The target, a thioredoxin-like protein from Flavobacteriaceae: MKKTFLFLLLIFTTVITAQESDLNWLTDFEEAKQIAKDSKKPILMYFTGSDWCAPCIMLQEDFFSTIKFKKQSQNVVLLKVDIPRRVDVISKEQLKANKKLLGKYNKEGGFPNIIALNHKGKVLDSQGSYSASLRDPDRYFSFVSKVIDDY

The starting design, a 78-residue minibinder: GIEEQKKEFGEFSIEQMRRLLSKIIKEEKDPQKLVNIFAELLKKIKDPDDYARIIAFIDAFLGQEYPEKTEEFEKKIQ

A model of the two together, with the target as the first chain:
């Protein structure tokens, strides 16, 4: 009776945590591709400069941190590709991998930039730039809706 | 020409900086010379946001064309 009740609590907690936790940002592209394949979801590959990119920080506040995006994010696999200037933000191995993705998927070096991919790494669409003066995230909400709807 | 534009690089807009770098990349095929040129041009940039964006542009280029130079470039600009 006590063990059966604890088992039901663990199942319930796991479901709640998986559905309602903070955004699940992955950092490994091969893992993201495998999860995208298994879940039949597109990947949103987000290029950011966490310690220098002011428009990226504003987009985090205006878009990624919103309840609206949290709901949308249930239908995508999130991959963060951070290119910080400080050496203590991510490991050297992670930075090397991220710069390789930068060269392949973000050739112009735009920040912020979101690349939508399928599970094979094929580019489906992209959304870049964010105006620090306008601070209007509607293009990003629409972009994600379109990627999900077309998938 | 290119040599005069390099002297004025720090006064360029981000768009002008990207255009000059693209022109230099098309004309110079020695990756060691490119890394040295990039490092010298970066020293001229005063705006921290422009500095980081130009580093990101160079990193995208090196990561695609000369991945073996990315670590050397990173060390040069630290």

The site combined a target helix carrying Lys99, Leu102 and Gly103 with loops carrying Trp52, Lys107 and Phe111, so hydrophobic groups lay alongside positive charges. The binder met it mainly through helix 4, with a salt bridge from helix 5. All structures and changes in binding described here were computed, not measured. Each step edited the best design so far, called the reference.

## Step 1: Phe57Asn

Phe57, on binder helix 4, only grazed the target's Glu108 and Gly109. With asparagine there, the design was predicted to bind worse. No reliable pose emerged. Such light contacts hardly explain the loss, though the ring may have supported the binder's own packing.

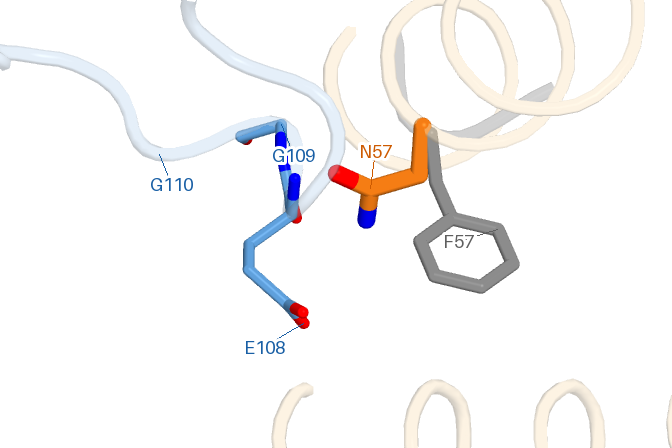
Phe57Asn near target Glu108, Gly109 and Gly110, with the old side chain gray, the new one orange and target residues blue. Here and below, any dashes link polar atoms that lie close in one sampled model; the discussion ignores those that don't recur across predictions.

## Step 2: Phe57Pro

The same phenylalanine, at the edge of that target loop, became proline. This variant was also predicted to bind worse, and its placement was uncertain. Losing the ring may again have mattered, and proline also tends to disrupt a helix.

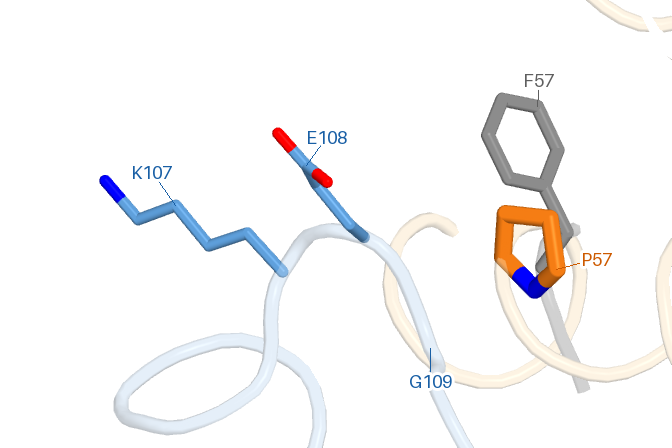
Phe57Pro beside target Lys107, Glu108 and Gly109.

## Step 3: Ala60Trp

Tryptophan replaced Ala60, which rested on the target's Leu102 and Lys107 from helix 4. Predicted binding was far worse, with no dependable model of the complex. The helix probably lay too close to the target here to admit an indole ring.

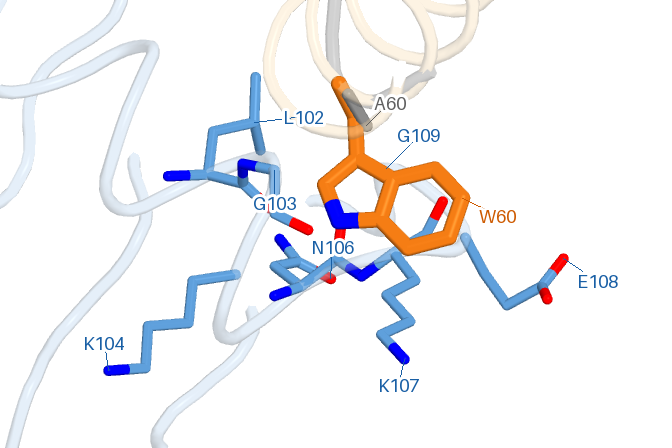
Ala60Trp laid onto the reference pose, near target Leu102, Gly103, Asn106 and Lys107.

## Step 4: Arg53Glu

Arg53 of helix 4 lay against target Trp52 and hydrogen-bonded to the backbone of Phe111. Changing it to glutamate gave a design predicted to bind far worse. It could not be placed reliably. A shorter, acidic side chain presumably could neither cover the indole as well nor donate a hydrogen bond.

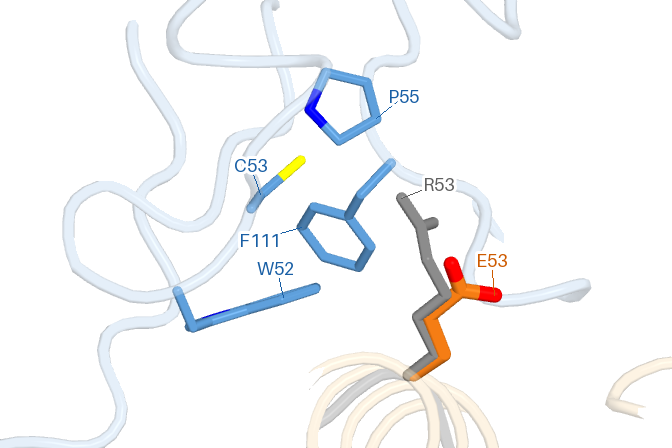
Arg53Glu overlaid on the reference pose, with target Trp52, Cys53, Pro55 and Phe111.

## Step 5: Gly63Glu

Gly63, further along helix 4 and scarcely touching target Lys99 and Gly103, became glutamate. The variant was predicted to bind better and became the reference. Glu63 leaned on Lys99, while binder Phe57 settled against target Glu108. An acid likely suited this lysine-rich surface, and replacing glycine may also have steadied the helix.

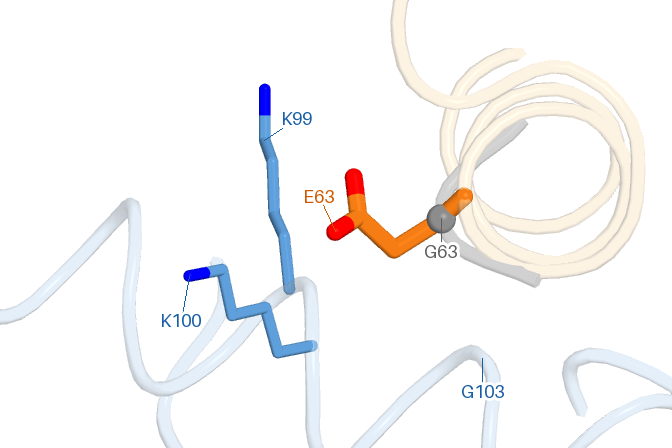
Gly63Glu facing target Lys99, Lys100 and Gly103.

## Step 6: Ala60Gly

This edit removed the methyl group of binder Ala60, which in the new reference sat against target Leu102. The design was predicted to bind far worse and had no well-defined pose. With tryptophan also disfavored, the position seemed to need alanine's size, and perhaps its preference for helices.

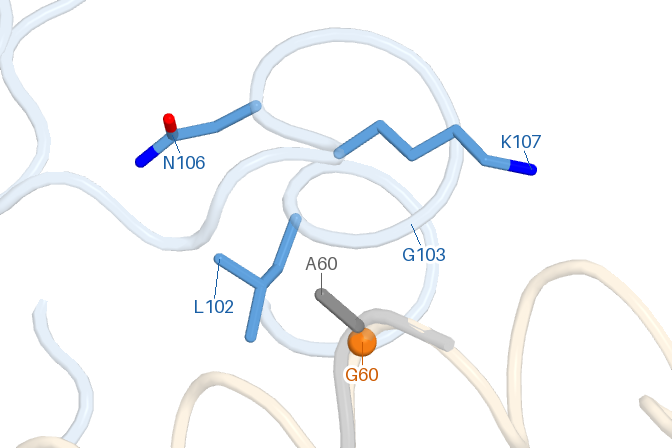
Ala60Gly laid onto the reference pose, near target Leu102, Gly103, Asn106 and Lys107.

## Step 7: Glu63Trp

Binder Glu63, in contact with target Lys99, was exchanged for tryptophan. Binding was predicted to be far worse. The ring touched both Lys99 and Lys100, so lost contact was not the explanation. More likely, the extra packing could not make up for the missing negative charge.

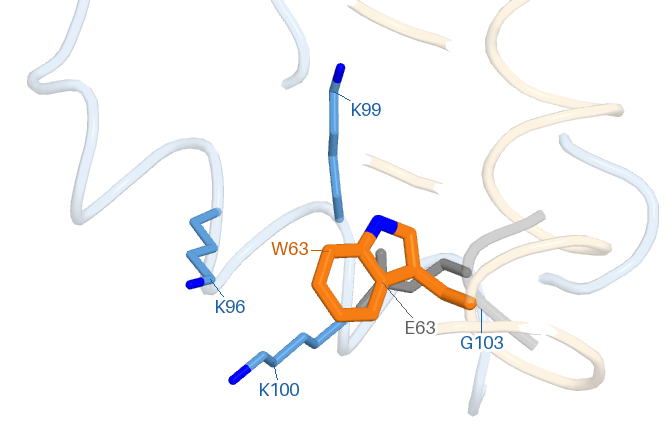
Glu63Trp among target Lys96, Lys99, Lys100 and Gly103.

## Step 8: Arg53Gly

Glycine took the place of binder Arg53, the residue spanning target Trp52 and the Phe111 backbone. The result was predicted to bind far worse, and no trustworthy complex emerged. Since a neutral replacement fared badly too, the earlier loss with glutamate probably reflected more than charge reversal: arginine's own contacts appeared to matter.

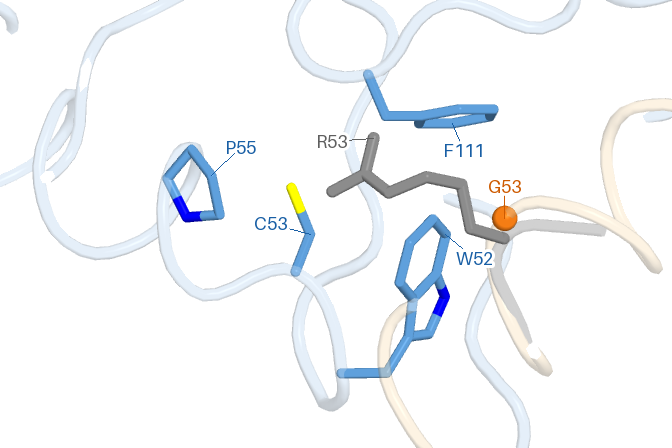
Arg53Gly overlaid on the reference pose, with target Trp52, Cys53, Pro55 and Phe111.

## Step 9: Asp49Asn

Asp49 of helix 4, which just brushed target Trp52, became asparagine. This design was predicted to bind better and was carried forward. Asn49 lay against Trp52, and a salt bridge appeared elsewhere between binder Glu71 and target Lys96. A neutral amide is easier to strip of water than a carboxylate, which may have let it approach the ring.

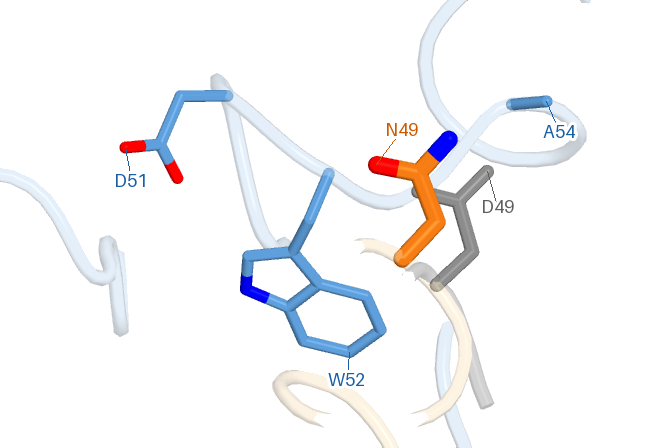
Asp49Asn beside target Asp51, Trp52 and Ala54.

## Step 10: Glu63Trp

Tryptophan was tried at binder position 63 again, now with Asn49 present and the glutamate touching both Lys99 and Lys100 of the target. Once more the variant was predicted to bind far worse. This time its pose was uncertain. The repeat suggested that these lysines favored an acid over an aromatic in either background.

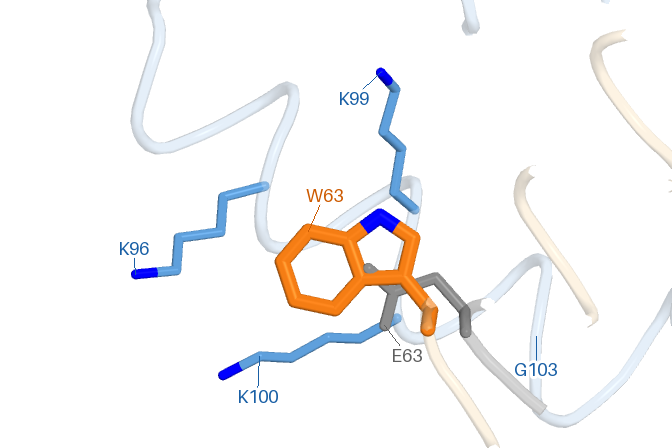
Glu63Trp with target Lys96, Lys99, Lys100 and Gly103.

## Step 11: Gln64Arg

Gln64 on helix 4 rested against target Gly103 and Lys107. With arginine in its place, the design was predicted to bind better, and it became the reference. Arg64 kept both contacts and added a hydrogen bond to the Lys107 backbone, although binder Glu63 lost its contact with target Lys100. Arginine's longer reach probably allowed a bond worth more than any repulsion from nearby lysines.

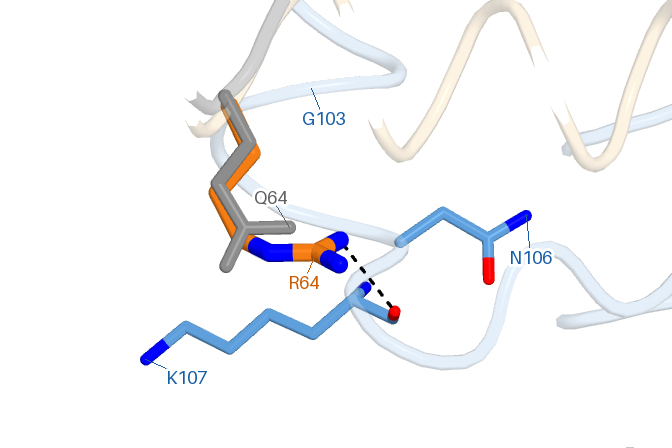
Gln64Arg next to target Gly103, Asn106 and Lys107.

## Step 12: Glu74Lys

Glu74 reached from binder helix 5 to form a salt bridge with target Lys99. The lysine variant was predicted to bind far worse and gave no reliable pose. The edit likely turned an attraction into a repulsion.

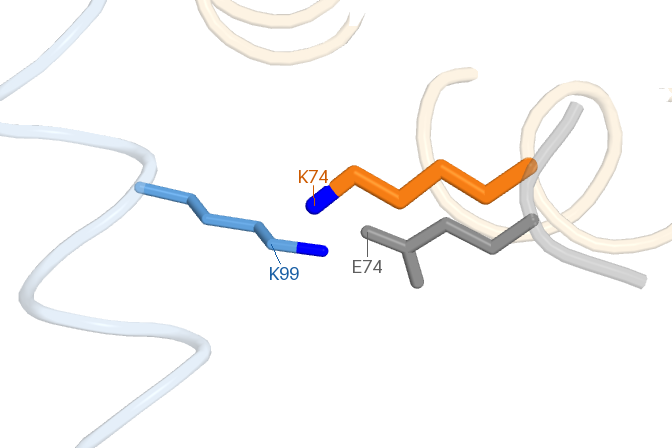
Glu74Lys laid onto the reference pose, opposite target Lys99.

## Step 13: Glu63Arg

Binder Glu63, still against target Lys99, became arginine. The prediction was for far worse binding, with the arrangement of the chains unresolved. Arginine had helped one position along, where it found a backbone partner, but here it presumably brought positive charge straight up to the lysine.

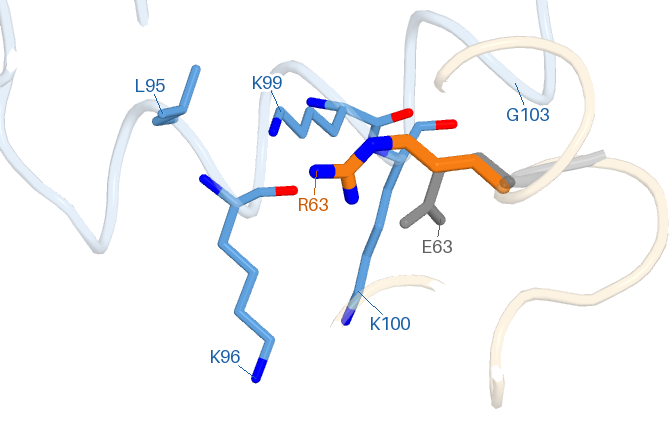
Glu63Arg overlaid on the reference pose, near target Lys96, Lys99 and Lys100.

## Step 14: Phe57Ser

Serine replaced binder Phe57, which in this reference only skimmed target Glu108 and Gly109. The design was predicted to bind worse. Ser57 kept a faint contact with Gly109, and binder Glu63 regained target Lys100. All three smaller replacements had now lost ground, suggesting a structural role for the ring that its target contacts did not reveal.

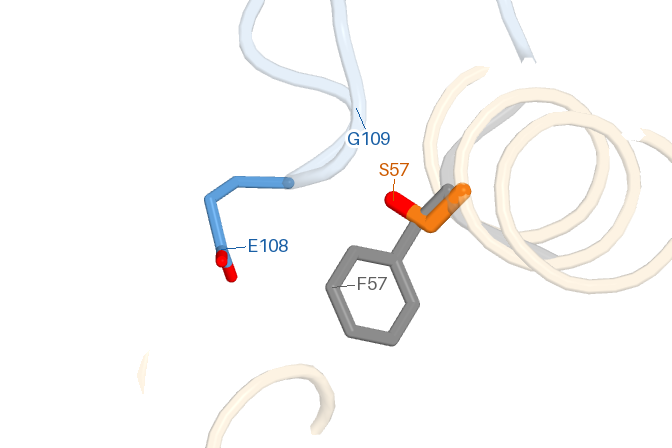
Phe57Ser beside target Glu108 and Gly109.

## Step 15: Arg18Lys

Arg18, on binder helix 2, hydrogen-bonded to the target backbone at Glu108 and Gly109. With lysine there, the design was predicted to bind about as well, and the reference kept its arginine. Lys18 lacked those bonds and only grazed Gly109 and Gly110. Perhaps the bonds added little, or the retained positive charge near Glu108 was enough.

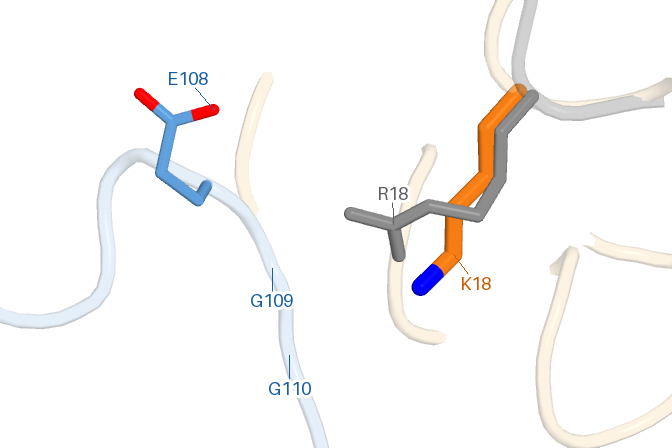
Arg18Lys near target Glu108, Gly109 and Gly110.

## Step 16: Ala56Trp

Ala56 of helix 4, tucked against target Trp52 and Phe111, became tryptophan. This variant was predicted to bind far worse, and no convincing pose was found. The two target rings probably left room for little more than a methyl group.

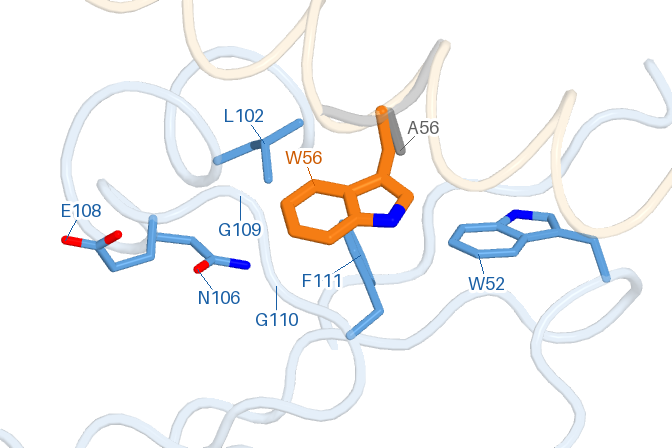
Ala56Trp laid onto the reference pose, among target residues including Trp52, Leu102 and Phe111.

## Step 17: Asp59Phe

Phenylalanine replaced Asp59 of helix 4, which lay against target Lys99 and formed a salt bridge with it. Predicted binding was far worse. The complex could not be modelled with confidence, but the likely cost was a lost ion pair, compounded by a bulky ring in a polar spot.

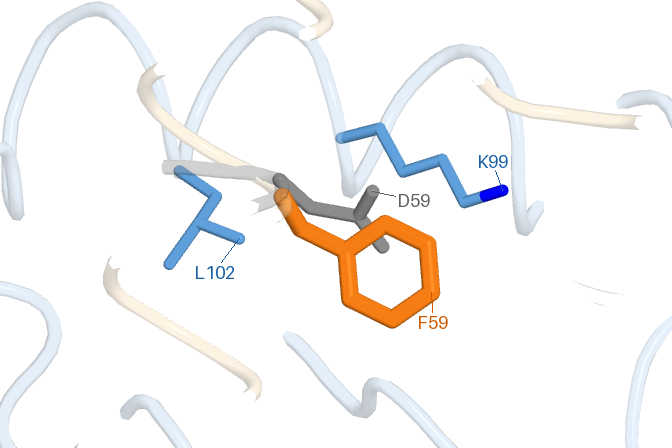
Asp59Phe overlaid on the reference pose, with target Lys99 and Leu102.

## The resulting design

The best design carried Asp49Asn + Gly63Glu + Gln64Arg. It was predicted to bind far better than the start, and its interface was modelled with confidence.

Its sequence: GIEEQKKEFGEFSIEQMRRLLSKIIKEEKDPQKLVNIFAELLKKIKDPNDYARIIAFIDAFLEREYPEKTEEFEKKIQ

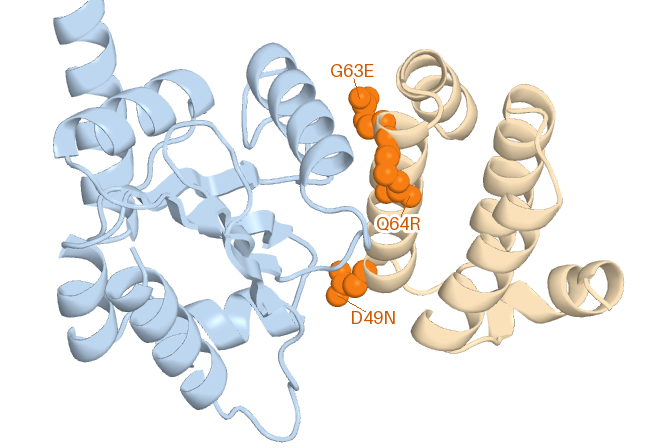
The whole final complex, with the target pale blue, the binder pale orange and the side chains from Asp49Asn + Gly63Glu + Gln64Arg as orange spheres.

## What this target wants

The predictions favored a closely fitting helix 4 carrying most of the interface. Around target Trp52, they preferred neutral asparagine to aspartate at binder position 49, and arginine at 53, where it also reached the Phe111 backbone. Binder Ala52 touched target Trp52 and Arg85, and binder Ile55 also touched Arg85, but neither position was varied. In the middle, alanine suited 56 and 60: tryptophan at either, or glycine at 60, was heavily disfavored.

Around target Lys99, the predictions favored acids at binder positions 59, 63 and 74, and every aromatic or basic replacement tried there was costly. Positive charge was better placed where it could reach target backbone, as with binder Arg64 at Lys107, while binder position 18 accepted arginine or lysine. The predictions also argued against shrinking binder Phe57, however lightly it touched the target.